The target is conjugal transfer protein TrbM from Morganellaceae, or possibly one domain of it.

Target sequence: MNRLLFTLFTMLTGLSFYASAEDELTGDTKLACEAILCLSTNTRPTECAPSIRKFFSIHASKPWKTIQERKKFLSLCPSSKDKGMPEYKDLLANNAEKCSPDELNRYLFERKTRRVNNKQVFYYRISNKLPSYCDVFYNHEYNDSKPRYVGSDEWIESYLWENNKGQYGHWK

Starting nanobody, numbered sequentially along its chain: EVQLVESGGGVVQPGGSLRLSCVASRIPSSRTSMAWYRQTPGNQRDWLATIMFFGLIAYADSVKGRFTVSRDNAKNTVYLQMNSLRPEDTALYYCRDNRNGYWGQGTLVTVSS

Here is the predicted structure of the unmutated complex.
Amino acid sequence: MNRLLFTLFTMLTGLSFYASAEDELTGDTKLACEAILCLSTNTRPTECAPSIRKFFSIHASKPWKTIQERKKFLSLCPSSKDKGMPEYKDLLANNAEKCSPDELNRYLFERKTRRVNNKQVFYYRISNKLPSYCDVFYNHEYNDSKPRYVGSDEWIESYLWENNKGQYGHWK
Amino acid sequence: EVQLVESGGGVVQPGGSLRLSCVASRIPSSRTSMAWYRQTPGNQRDWLATIMFFGLIAYADSVKGRFTVSRDNAKNTVYLQMNSLRPEDTALYYCRDNRNGYWGQGTLVTVSS
Repeated sequence: MNRLLFTLFTMLTGLSFYASAEDELTGDTKLACEAILCLSTNTRPTECAPSIRKFFSIHASKPWKTIQERKKFLSLCPSSKDKGMPEYKDLLANNAEKCSPDELNRYLFERKTRRVNNKQVFYYRISNKLPSYCDVFYNHEYNDSKPRYVGSDEWIESYLWENNKGQYGHWK
Repeated sequence: EVQLVESGGGVVQPGGSLRLSCVASRIPSSRTSMAWYRQTPGNQRDWLATIMFFGLIAYADSVKGRFTVSRDNAKNTVYLQMNSLRPEDTALYYCRDNRNGYWGQGTLVTVSS
């Protein structure tokens, strides 16, 4: 009774997935299928928000256990048994967070210093080189979510960076 | 070079149906997700639906239950079946290759009495 009410409500306001001829996906199974799709594309409309939120809300005491629980969640989707999906779910669980544009911009942020006129000057950039694990993830045949690097990877003085934020290279 | 060609647009009365096709040349659409968008003058393109290589489909709330996406991988073609059309569905309809970022030229759908 409650499952039917949630299924009908969710189908009318959220993402739809086709399963069998008469079945509608319900509850966590629907969220798992939506998460696989929404994590695999650059298109993340508002309809993706519940599934994305569910996936990223999964946390355990250890990072490796978080990955296992996220993979377990994705495995609720019936199509997750299709050829190549077991390996792809591993890539999603391991990499969807750490290879996201926001995380790339944080982890690939670089600093260096140089002496200019007896002053130490700081230079900043965000690297345009993906980590190898993100290359594996984004080049997978099922993945259509590869971010693009916008702008130049030139080193910029910290003063200019703070006053000219829209012109430095970054992932999006 | 990839070309995406939409077809099947036209003029239809409210409540009518149309089936749009998107044919991909040169590269198989079967290895990428494909998406449908529409655009009215002066507005950004609105996402309608995405179909994944492995068969998962998602729809925007505005078209759910009225529009159906399907694909024929042997023909490198994605379809948009549009039922119960309304005047607000009048737009230029585009398909998109999400992996490579290519867009088609669009096909015009006009819903008017």

All structures and effects described here come from a structural model, so they are plausible predictions that no experiment has verified.

## Leucine at 52

The binder's Met52, in CDR2, rests against the target's Leu37. Can M52L do the same job?

The mutant comes out behind in the prediction, with no reliable placement on the target. Branched leucine may fit these particular surroundings less well than flexible methionine.

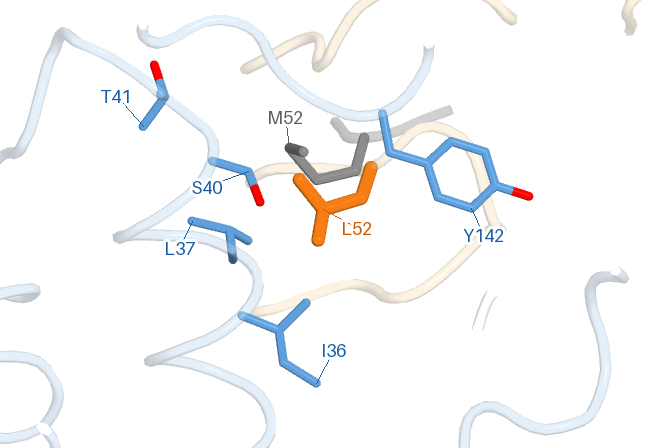
M52L near the target's Leu37, with the old side chain gray, the new one orange and target residues blue. In every panel, a dashed line is a polar contact in that particular model; a bond that most other predictions lack is treated as absent in the text.

## Tryptophan at 50

Thr50 in CDR2 only grazes the target's Leu37. What does the much bulkier T50W bring?

The predicted effect is neutral. The binder shifts and the ring lies against the target's Leu37 and Thr41, but the added contact does not earn the swap a place.

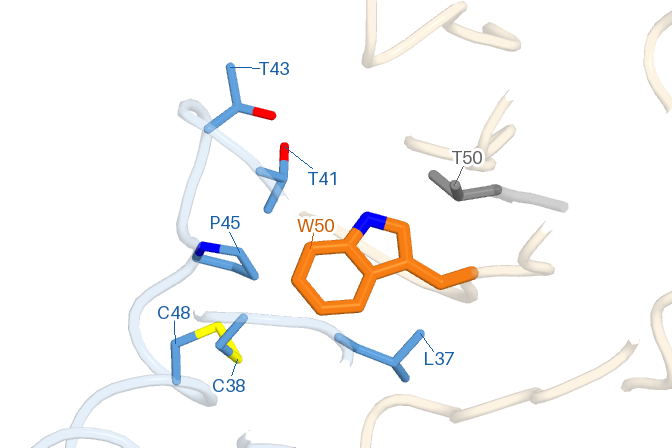
T50W beside the target's Leu37 and Thr41.

## Methionine at 33

Ser33 in CDR1 hydrogen-bonds to the target's Asp144. How does S33M fare?

Its predicted effect is negative, and the model cannot dock it with confidence. Methionine is longer and lacks the hydroxyl that probably suits the aspartate.

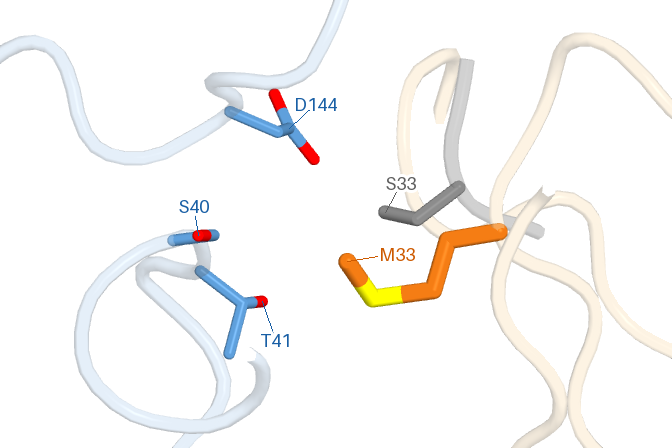
S33M near the target's Asp144.

## Glycine at 56

Leu56 in CDR2 sits against the target's Cys33, Ile36 and Cys77. What happens when L56G removes the side chain?

This mutant falls behind in the prediction, its position uncertain. Glycine presumably leaves that hydrophobic patch uncovered.

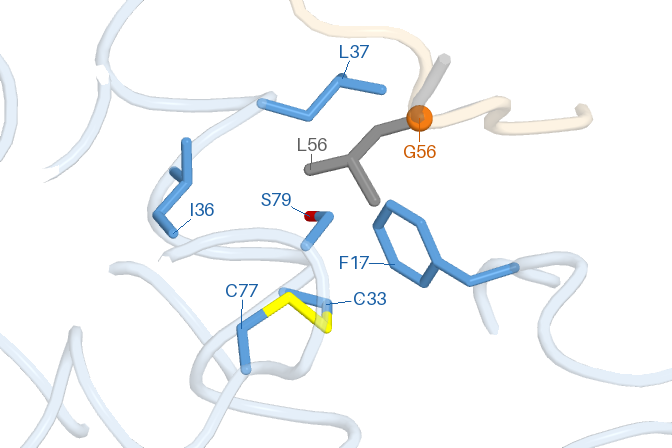
L56G laid onto the earlier pose, near the target's Cys33, Ile36 and Cys77.

## Glycine at 58

Ala58, also in CDR2, touches the target's Leu37. What does A58G do?

It comes out ahead in the prediction and becomes the running best. Gly58 only brushes Leu37, and the binder repositions. Its Met52 reaches the target's Ser40, Phe53 meets Glu141, and Arg99 forms a salt bridge with Asp144. Meanwhile, the binder's Arg31 loses its salt bridge to Glu141, and Leu56 leaves Cys77. Removing the methyl may let the binder settle more favorably.

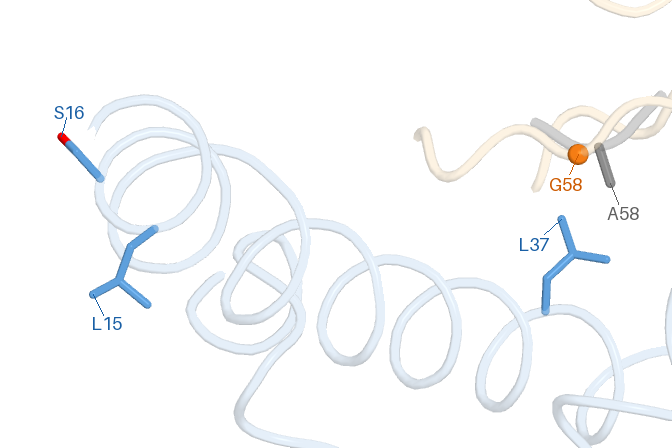
A58G beside the target's Leu37.

## Leucine at 99

Arg99 in CDR3 hydrogen-bonds to the backbone of the target's His140 and Asn143, besides pairing with Asp144. Can the hydrophobic R99L stand in?

The predicted effect is strongly negative, and no dependable complex emerges. Leucine offers neither charge nor side-chain hydrogen bonds, a likely mismatch for this acidic loop.

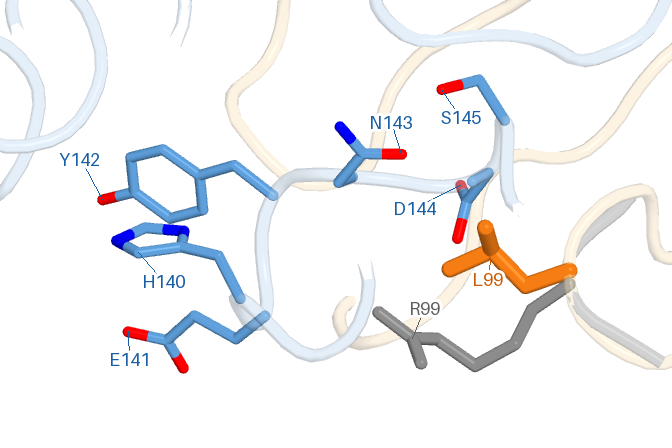
R99L laid onto the earlier pose, near the target's His140, Asn143 and Asp144.

## Serine at 99

Would R99S, small and polar, maintain arginine's links to that loop?

It lands far behind in the prediction, without a trustworthy placement. Serine is uncharged and probably too short.

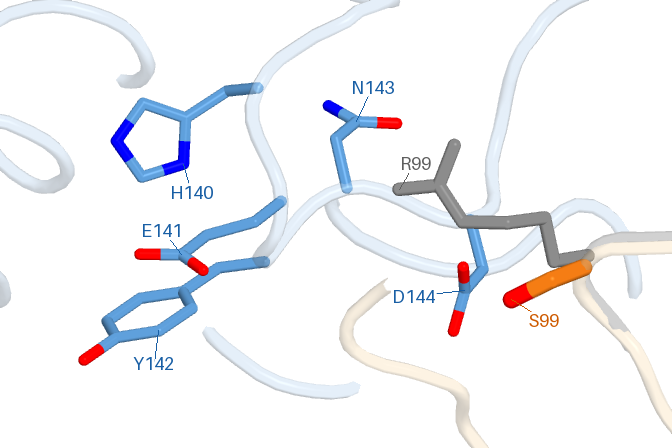
R99S laid onto the earlier pose, near the target's His140 through Asp144.

## Threonine at 99

Does R99T, a little larger than serine, suit the same contacts?

The predicted effect is sharply negative, and the docking is again unclear. An extra methyl apparently cannot replace reach and charge.

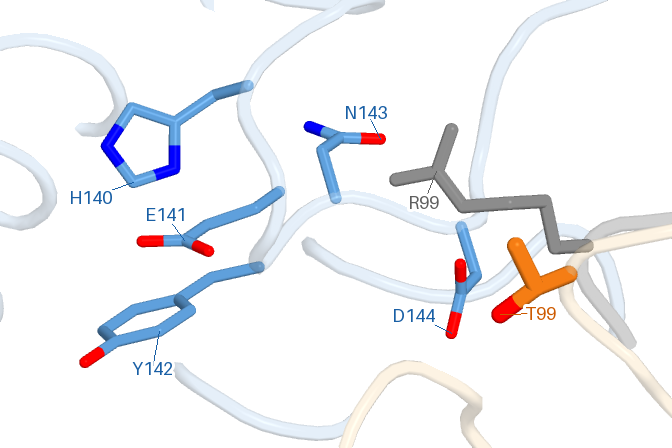
R99T laid onto the earlier pose, near the target's His140 through Asp144.

## Lysine at 33

The binder's Ser33 now has both backbone and side-chain hydrogen bonds with the target's Asp144. What if S33K offers that acid a positive charge?

The mutant comes out far behind in the prediction, with no convincing binding geometry. As with methionine, a long side chain may not fit here.

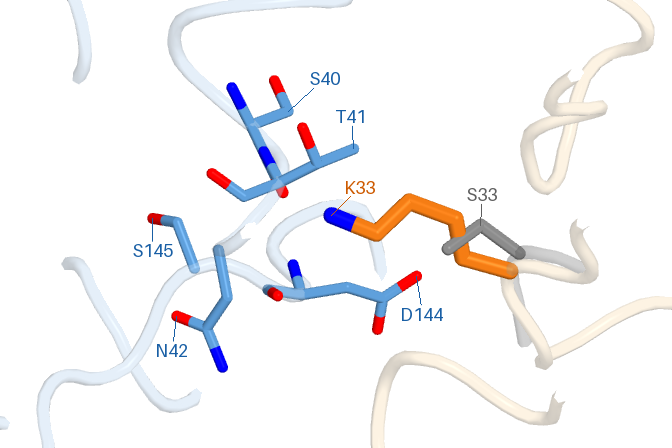
S33K laid onto the earlier pose, near the target's Thr41 and Asp144.

## Valine at 53

Phe53 in CDR2 lies against the target's Glu141 and Tyr142. How does the smaller F53V compare?

The predicted effect is strongly positive, making this the running best. Val53 keeps Tyr142 and gives up Glu141, while the binder's Met52 leaves the target's Ser40. Lost contacts do not explain the gain, though the ring may have crowded the loop.

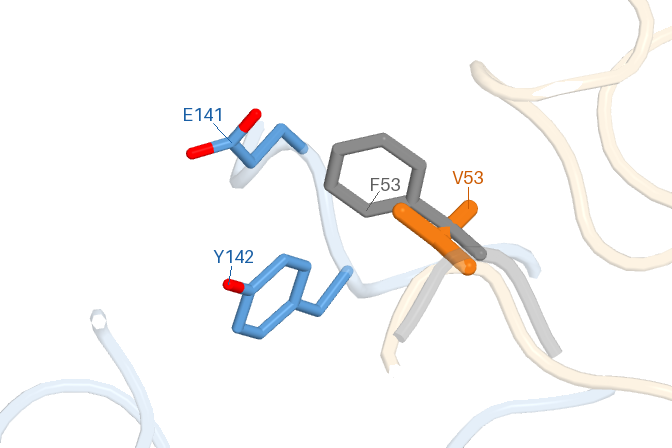
F53V beside the target's Glu141 and Tyr142.

## Histidine at 100

Asn100 in CDR3 makes no lasting contact with the target. Does N100H matter?

The prediction comes out about level, so the running best stands. Histidine finds no steady partner either, suggesting that this position lies outside the interface.

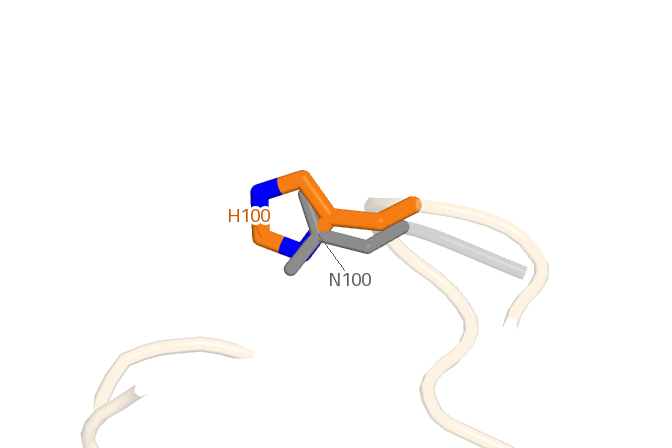
N100H, with no target residue close enough to be drawn.

## Histidine at 99

The binder's Arg99 still holds the target's His140, Asn143 and Asp144. Can R99H take over?

It finishes far behind in the prediction. His99 touches Asp144 and hydrogen-bonds to it and to the Asn143 backbone, but the salt bridge and the His140 bond disappear. The binder's Leu56 also trades the target's Leu37 for Cys77 and Ser79. Shorter and mostly neutral, histidine seems a poor substitute for a long, positive side chain.

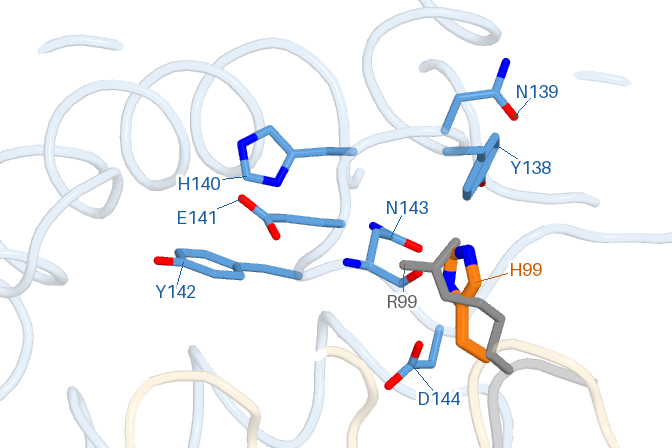
R99H near the target's His140, Asn143 and Asp144.

## Tyrosine at 99

What about R99Y, which offers the same loop a longer ring tipped with a hydroxyl?

The predicted effect is heavily negative, and the model settles on no clear arrangement. Length without flexibility or charge appears insufficient.

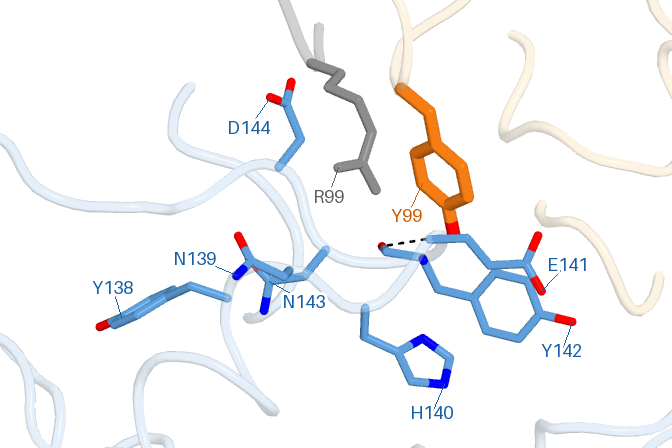
R99Y near the target's Tyr138 through Asp144.

## Swaps at 32, 54, 98 and 99

In CDR1, Thr32 skims the target's Asp144. In CDR2, Phe54 nestles against the target's Ile36, Met85 and Tyr142. In CDR3, Asn98 grazes the target's Thr41 and Asp144, and Arg99 holds its loop. How do T32F, F54Y, N98G and R99K work together?

The combination comes out behind in the prediction. The binder shifts, and Tyr54 adds the target's Ser79 to its neighbors, while Phe32 and Gly98 make only glancing contact. Lys99 keeps the Asp144 salt bridge and the Asn143 bond but loses His140. The binder's Thr50 gains the target's Leu37, and Met52 exchanges Thr41 for Ile36 and Ser40. No single swap can be blamed.

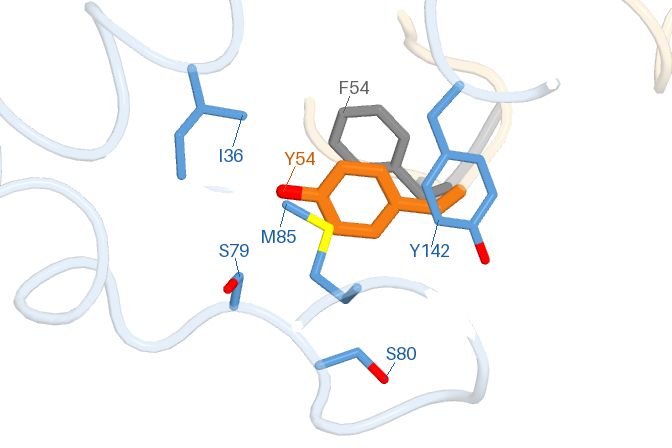
F54Y near the target's Ile36, Ser79, Met85 and Tyr142.

## Swaps at 32, 52, 98 and 99

The binder's Met52 rests on the target's Leu37 and Thr41, while Thr32, Asn98 and Arg99 sit as just described. What follows from T32V, M52L, N98E and R99K?

The predicted effect is positive, and this mutant becomes the running best. Glu98 lies against the target's Thr41 and hydrogen-bonds to Thr43, while Leu52 covers Leu37 and Ser40. Val32 only brushes Asp144, and Lys99 rests against it without a salt bridge or arginine's backbone bonds. The binder's Ser33 also fits closer to Asp144, and Phe54 reaches the target's Tyr88.

Glutamate's new bond may help, but the credit belongs to the group. M52L came out behind on its own in the starting design, so its effect seems to depend on context.

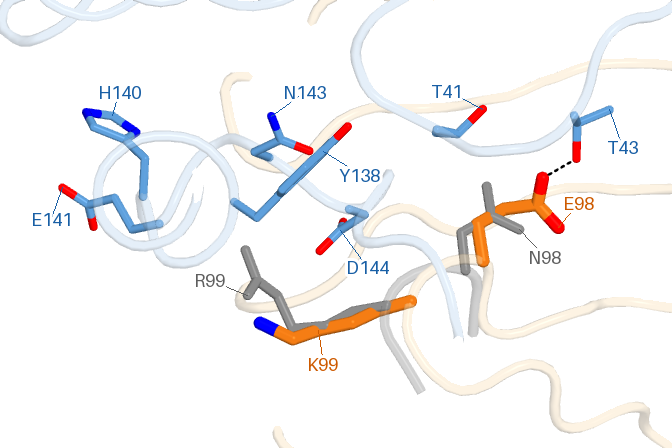
R99K and N98E near the target's Thr41, Thr43 and Asp144.

## Arginine at 33

The binder's Ser33 sits snugly against the target's Asp144, hydrogen bonds intact. Could S33R pair with that acid instead?

The mutant trails far behind in the prediction and cannot be placed reliably. With methionine and lysine, it suggests that a small hydroxyl suits this spot better than length or charge.

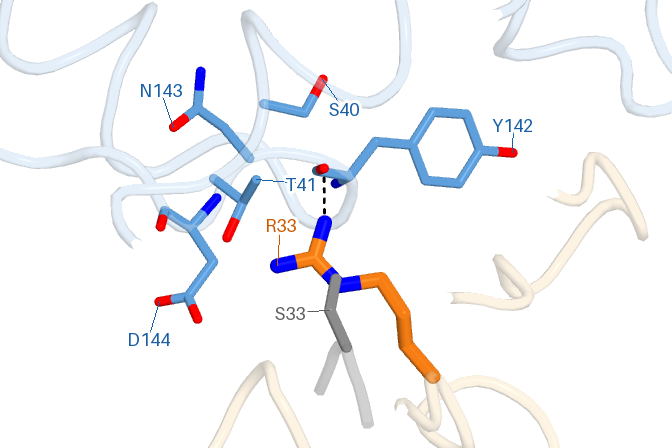
S33R near the target's Thr41, Asn143 and Asp144.

## What the predictions favor

The best design overall carries T32V, M52L, F53V, A58G, N98E and R99K. It comes out far ahead of the start in the prediction, with a confidently modelled interface.

Final sequence: EVQLVESGGGVVQPGGSLRLSCVASRIPSSRVSMAWYRQTPGNQRDWLATILVFGLIGYADSVKGRFTVSRDNAKNTVYLQMNSLRPEDTALYYCRDEKNGYWGQGTLVTVSS

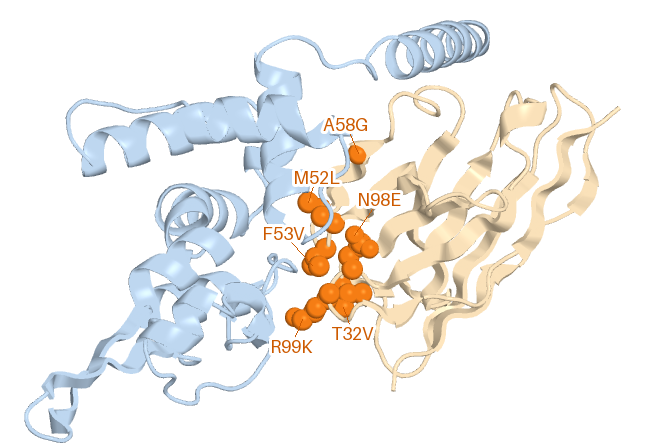
The final complex, with the target pale blue, the binder pale orange and side chains that differ from the start as orange spheres.

On the target's helical surface, the predictions favor hydrophobic cover from CDR2. The binder's Leu56 covers Cys33, Ile36 and Leu37, Leu52 meets Leu37 and Ser40, and Phe54 lies among Ile36, Met85, Tyr88 and Tyr142. Smaller is favored nearby, with valine at 53 and glycine at 58.

At the target's Asp144, they favor serine at binder position 33 and a long, positive side chain at 99, either arginine or, in the final combination, lysine. The binder's Glu98 and framework Tyr37 hydrogen-bond to the target's Thr43, and framework Trp47 rests on Thr43, Pro45 and Glu47, though none was tested alone.

Avoid long side chains at binder position 33, uncharged ones at 99 and glycine at 56. Extra contact, as with tryptophan at 50, does not by itself improve the prediction.